The target is an ASCH domain-containing protein from Actinotalea, possibly a single domain of it: MTSDARSRPVAPHDEATARRMWDEYVAAHPGLPAEEPVVDHFGDSAGLADELLDLVLHGPKRATAALVVEFVESGEPLPRLGSHWVACDGDGGPRAILRSTELRLEVVFERFAVVWPPEHADGTEHADGGASGSTS

The starting design is an 81-residue minibinder: MKLDIDLNKEKDVKILARLMAASPRPGAQSYRLFKEGKLSREEMIERLRVFLKGANEYGADALKEDLRIAKELADDFPDNQ

Predicted complex (target, then binder):
Amino acid sequence: MTSDARSRPVAPHDEATARRMWDEYVAAHPGLPAEEPVVDHFGDSAGLADELLDLVLHGPKRATAALVVEFVESGEPLPRLGSHWVACDGDGGPRAILRSTELRLEVVFERFAVVWPPEHADGTEHADGGASGSTS
Amino acid sequence: MKLDIDLNKEKDVKILARLMAASPRPGAQSYRLFKEGKLSREEMIERLRVFLKGANEYGADALKEDLRIAKELADDFPDNQ
């Protein structure tokens, strides 16, 4: 990653693609609450957004943290247990839907699962791209 | 596990500030405001102290890769003003 990518802002989120991705997820999971997800990205630059999202898609990143005061200042709602958000890359492209699986306050400490798309979804024996012998 | 961060060290202050800015959009606000001169150093340190305490209490191990990236980004900043 270059210094240009670290200074480049994340592009506007592709809301239409995020909505389409959300609709696909909902269609595949009957019984989900009819809530609209937050569309967001990690970090404060396109390069950082790409790097952190890569750790989610291809690595072990399953938590993030921020301060309650930061949510208050931004006007963003706090996540709730079981709520979802669509994670976008540095070009504003939606790449995964994350579901909050654990929350701790007064720091908003969130653990999450990748729930969509199916090739990245947690809960498969092959999530890390690996061993054929670990099916159940 | 605890993050290996000592807020008496300027290098670690920079690292932790970048770690906090690795969060979704609200989490980047403190770092931005500090760079823009809209948070004093004292205010920023207090936010970092709260963040560090929470991260260590709740699951610092889950942020290890974020910390690695934050260290890389902190090395790119100039040391002086």

The site on the target combines acidic residues (Asp40, Asp44, Glu70, Glu73, Glu76) with nonpolar patches around Leu67, Leu52 and Phe109. The binder sets four helices against it, along with the loop joining the first two. Every structure and outcome here is a computed prediction, and none is a laboratory measurement.

In the first step, variant P24K/R47Q behaves in prediction as a compromised binder. Loop residue Pro24 packs on target Phe42, Thr64 and Trp85, while Arg47 in helix 3 lies against target Leu67 and Val69 and forms a salt bridge with Glu73. The variant cannot be placed reliably, so neither substitution can be singled out.

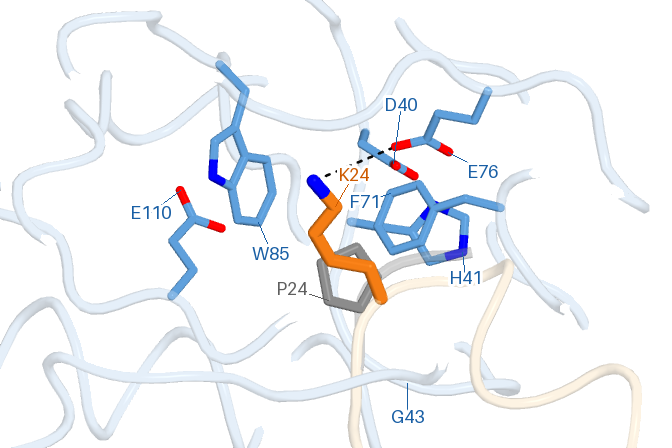
P24K beside target Asp40, Trp85 and Glu110, with the old side chain gray, the new one orange and target residues blue. These views use one predicted model apiece and draw its polar contacts as dashes; the text counts only contacts that most of the models share.

Next the binder receives A22S/S23V, and the predicted outcome is a decline. At the end of helix 1, Ser22 keeps the backbone hydrogen bond to target Gly43 but loses alanine's packing on Leu52. In the loop, Val23 packs on target Ala65 and Ala66 but drops serine's hydrogen bonds to Gly43 and Ala65, which may be the costlier trade.

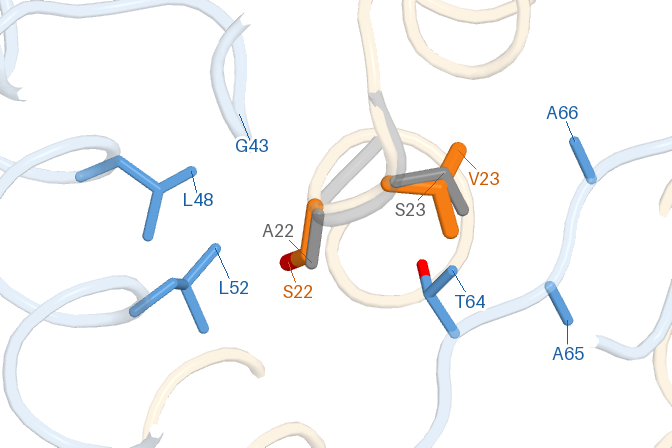
A22S/S23V near target Gly43, Leu52, Ala65 and Ala66.

The modelled binding outcome for A28S/R47E, against the starting design, is a loss. Ala28 in helix 2 rests on target Asp44, and no dependable placement emerges for the variant. Putting an acid where Arg47 pairs with target Glu73 plausibly causes repulsion.

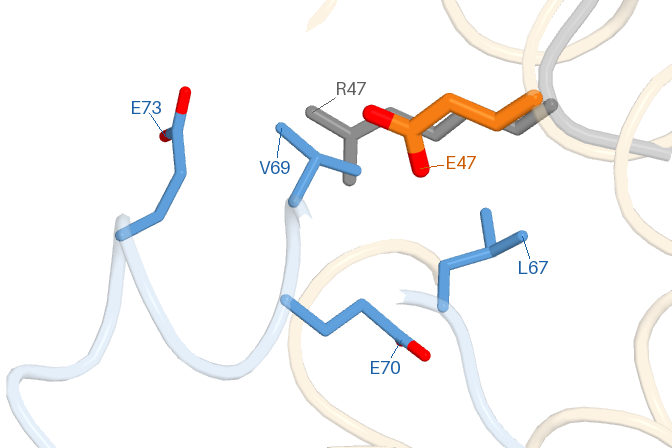
R47E with target Leu67, Val69 and Glu73.

With mutant A22G/Q29L, predicted target binding is enhanced, and both substitutions enter the current lead. Gly22 keeps the backbone bond to target Gly43 while giving up Leu52. In helix 2, Leu29 replaces glutamine's hydrogen bond to target Glu73 with packing on Glu70 and Glu73, probably against their aliphatic stems. Binder Ile69 also gains target Glu51. The credit cannot be divided.

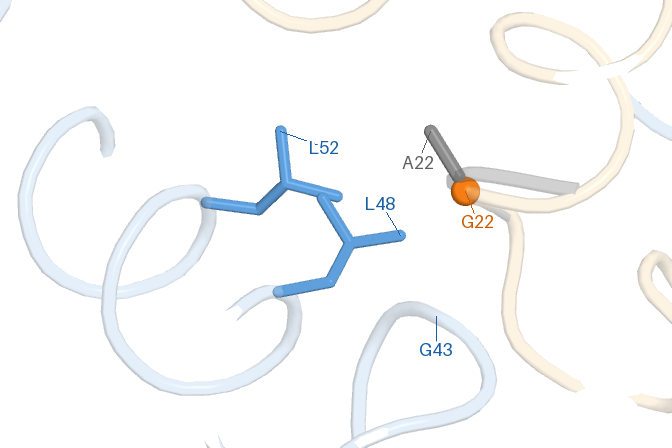
A22G with target Gly43, Leu48 and Leu52.

Should R47L/I69L be made, recognition of the target is expected to deteriorate sharply. Leu47 retains target Leu67 but loses Val69 and the Glu73 salt bridge. In helix 4, Leu69 shifts from target Leu55 toward Leu48 and Leu52, and binder Glu72 loses its salt bridge to Arg6. The lost charge pairs may outweigh the new packing.

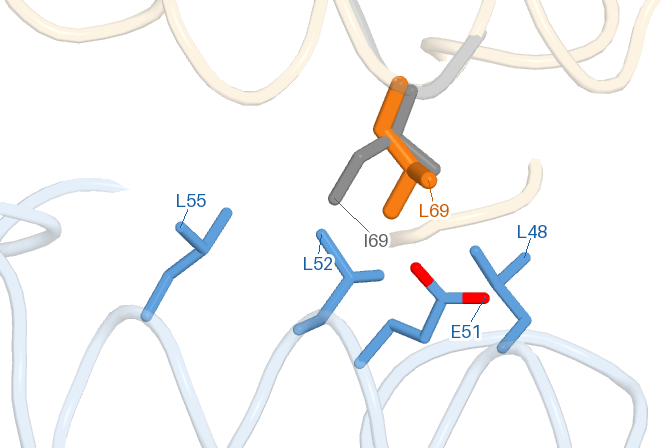
I69L among target Leu48, Glu51, Leu52 and Leu55.

For the P26W/L63W variant, the interface is predicted to bind worse. Pro26 in helix 2 fits against target Glu70, Phe71, Ser74 and Glu76, whereas tryptophan keeps only Glu76, suggesting a poor fit for a large ring. Trp63 in helix 4 adds target Thr64 and Ala65 to its Phe109 contact, without rescuing the pair.

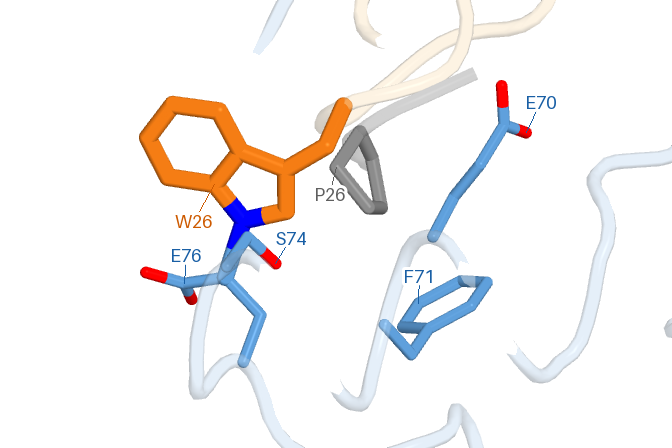
P26W with target Glu70, Phe71, Ser74 and Glu76.

Variant S30K/V50M behaves as a severely compromised binder in the model. Ser30 in helix 2 hydrogen-bonds to target Glu70 through both side chain and backbone. Lysine trades these bonds for packing and a salt bridge to target Glu73, and binder Pro26 and Leu29 lose contacts. Met50 in helix 3 stays on target Leu67, as valine does, so disruption along helix 2 is the likelier cause.

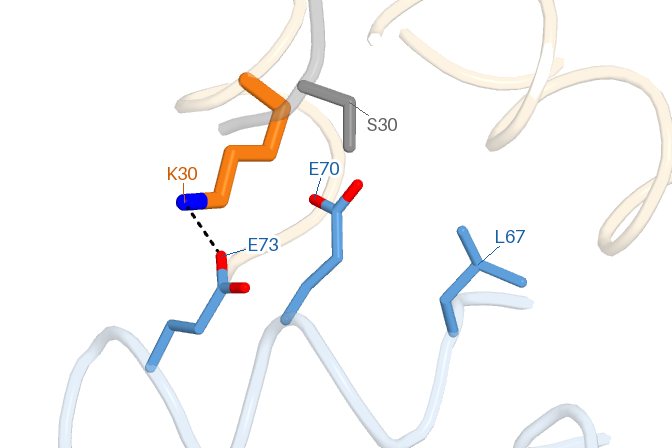
S30K with target Leu67, Glu70 and Glu73.

The binder is then changed by P24R/L63T, and the computed outcome is a decline. Arg24 leaves target Phe42, keeps Thr64 and Trp85, and forms salt bridges with Asp40 and Glu110. Thr63 loses target Phe109 and finds no lasting replacement, while binder Phe51 comes off Leu67. The lost nonpolar packing may offset the added charge pairs.

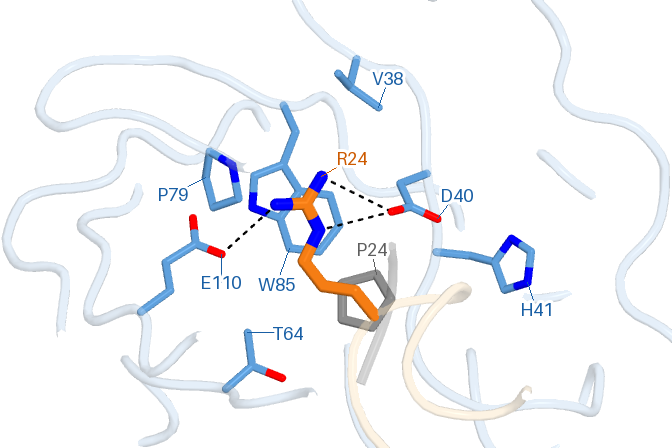
P24R with target Asp40, Thr64, Trp85 and Glu110.

Compared with the current lead, the predicted outcome for S23D/I69A is a large loss. Asp23 gains hydrogen bonds and packing along target Thr64 to Ala66, but brings a negative charge into an acidic site. Ala69 loses target Leu55 and only grazes Glu51 and Leu52, and binder Glu72 parts from Arg6. Either the charge or the reduced packing could be responsible.

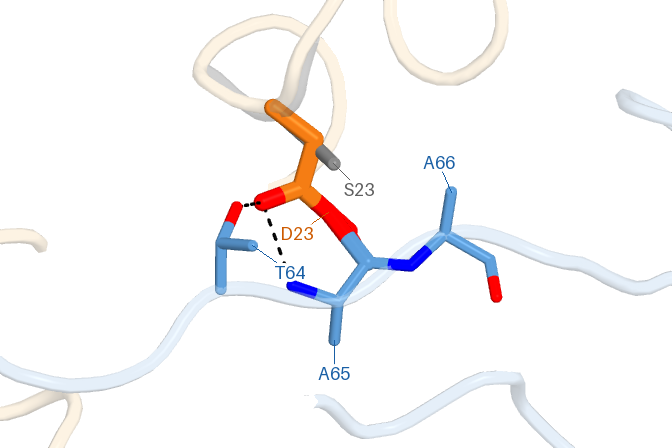
S23D against target Thr64, Ala65 and Ala66.

Mutant A55V shows enhanced predicted binding and becomes the current lead. Ala55 in helix 3 has no persistent target contact, and valine merely brushes Ala65. Elsewhere, binder Arg25 gains a salt bridge to target Glu76 and Leu63 loses Phe109. The gain belongs to this one substitution, though its own contacts hardly explain it.

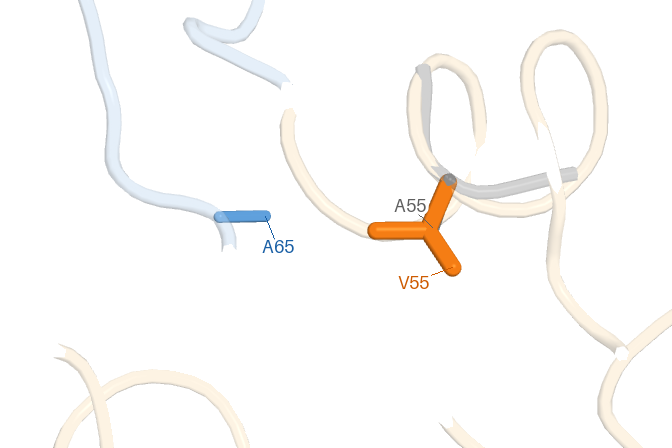
A55V near target Ala65.

If G22L/R25V is made, modelled recognition deteriorates. Leu22 adds packing on target Leu48 and Leu52, while binder Asp66 and Ile69 lose nearby contacts. Val25 in helix 2 keeps the backbone bond to target Asp40 but cannot reproduce arginine's salt bridges to Asp40 and Glu76, a likely cost on this acidic surface.

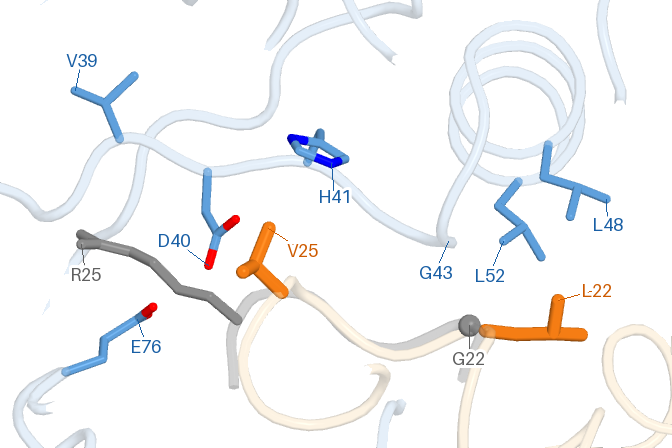
G22L/R25V with target Asp40, Gly43, Leu48, Leu52 and Glu76.

The P26L/F51M variant is expected to bind worse. Leu26 keeps target Phe71 and Glu76 but loses Glu70, and neighbouring Arg25 loses its hold on Glu76. Met51 in helix 3 preserves phenylalanine's contacts with target Ala65 and Leu67 and adds Ala66. Proline may help position the start of helix 2, though losing the aromatic ring could also matter.

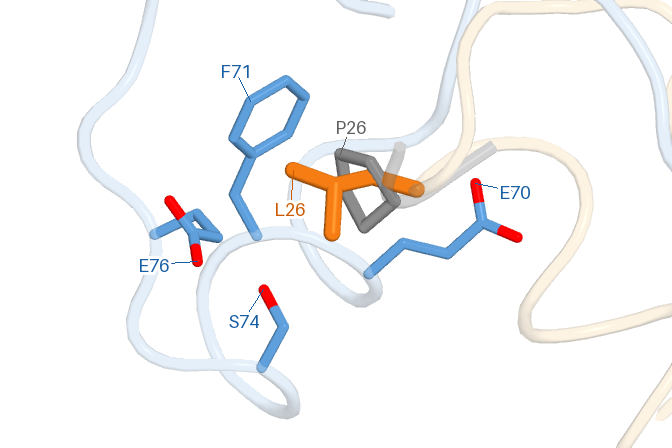
P26L with target Glu70, Phe71 and Glu76.

Variant P24R/L73E behaves as an improved binder in prediction and takes over as the current lead. Arg24 again bridges target Asp40 and Glu110 while packing on Thr64 and Trp85. In helix 4, binder Glu73 packs on target Arg6 and Leu48 as leucine does, and its charge may suit that arginine. Binder Ser23 gains a hydrogen bond to target Thr64, although Gly22 loses its bond to Gly43. The earlier decline with P24R may therefore reflect L63T, but the background also differs.

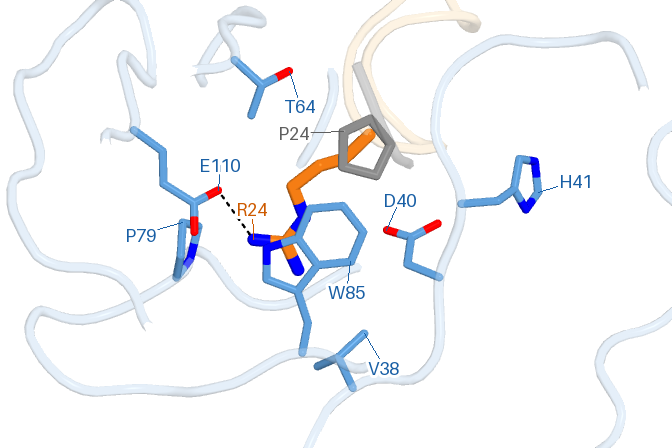
P24R among target Asp40, Thr64, Trp85 and Glu110.

The substitution E65F is made in helix 4, and the predicted outcome is essentially no change. Phenylalanine keeps glutamate's contact with target Leu55 and adds Pro60, while binder Arg25 loses some contact with Val39 and Asp40. The extra nonpolar surface brings no evident benefit, and Glu65 stays.

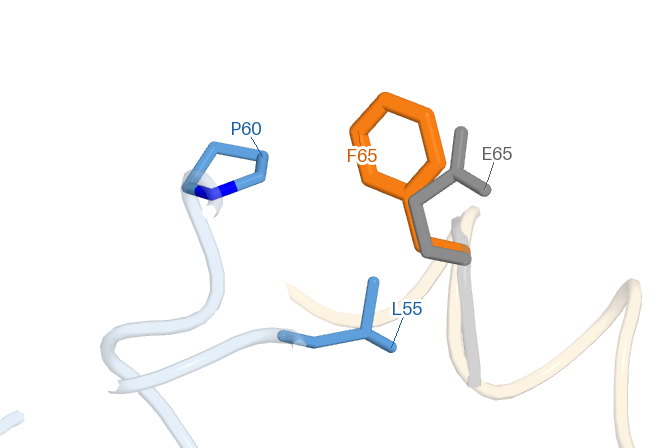
E65F with target Leu55 and Pro60.

For S23T/V50I, the computed binding outcome against the current lead is a loss. Thr23 retains serine's bonds to target Gly43 and Ala65 but loses the one to Thr64, and binder Arg25 loses its hydrogen bonds to Val39 and Asp40. Ile50 remains on target Leu67. The added methyl group at position 23 may disturb a closely fitted loop.

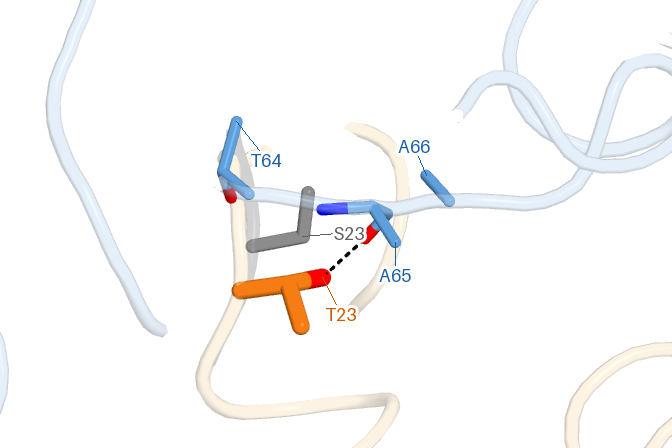
S23T against target Thr64, Ala65 and Ala66.

In mutant Y58F, predicted target binding is roughly preserved. The helix 3 ring still packs on target Arg104 and Phe109, but loses its contact with Leu105 and the hydrogen bonds to Leu105 and Arg111. The hydroxyl thus appears dispensable, though the current lead keeps Tyr58.

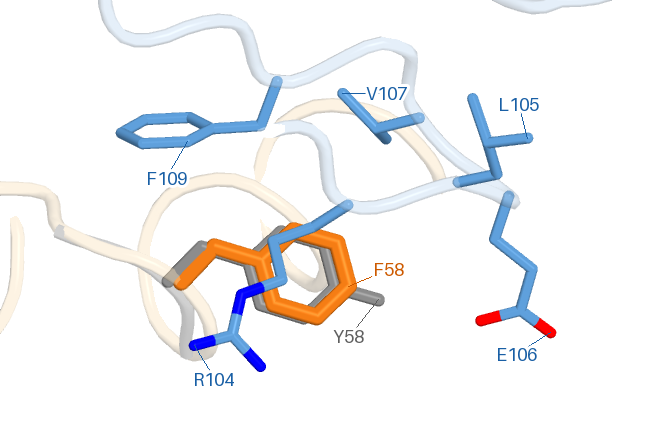
Y58F with target Arg104, Leu105 and Phe109.

Should R47L/D76F be made, recognition is predicted to deteriorate. Leu47 again holds target Leu67 alone, without Val69 or the Glu73 salt bridge. In helix 4, Phe76 replaces aspartate's salt bridge to target Arg6 with a glancing contact. Binder Glu73 picks up a bridge to Arg6, apparently too little compensation.

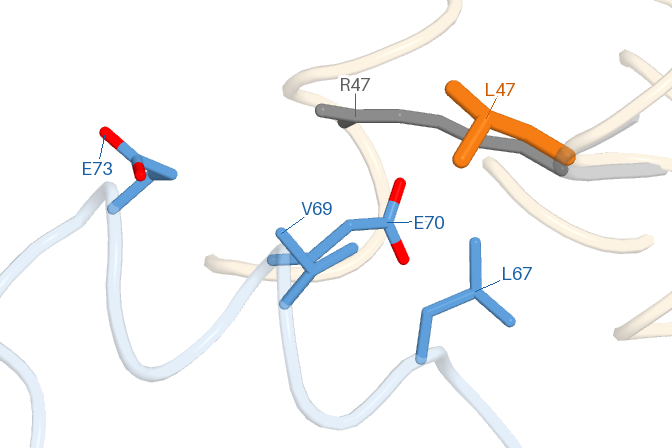
R47L with target Leu67, Val69 and Glu73.

The best design overall carries A22G/P24R/Q29L/A55V/L73E, is predicted to bind far better than the start, and has a confidently modelled interface: MKLDIDLNKEKDVKILARLMAGSRRPGALSYRLFKEGKLSREEMIERLRVFLKGVNEYGADALKEDLRIAKEEADDFPDNQ

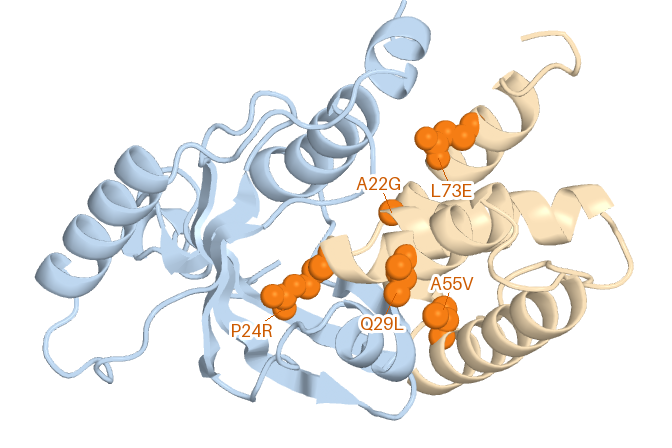
The final complex, with the target pale blue, the binder pale orange and side chains that differ from the start as orange spheres.

The predictions favor a binder that meets the target's acids with arginines: Arg24 at Asp40 and Glu110, Arg25 at Asp40 and Glu76, and Arg47 at Glu73. Every variant replacing Arg47 fares worse, although each carries a second substitution. Around these charges, the favored binder residues are compact: Gly22, Ser23 bonded to the target backbone, Pro26 against target Phe71, and Ser30 bonded to target Glu70.

Nonpolar support comes from binder Leu29 on target Glu70 and Glu73, Val50 and Phe51 on target Leu67, and Leu63 and an aromatic residue at 58 on target Phe109. Val55 is the only individually demonstrated predicted gain. In helix 4, the predictions favor keeping Ile69 and the acids facing target Arg6, while position 65 accepts glutamate or phenylalanine. On the evidence of paired substitutions, avoid enlarging binder positions 22, 23, 26, 30 and 50 or trading salt bridges for nonpolar contact, since additional packing alone does not reliably improve predicted binding.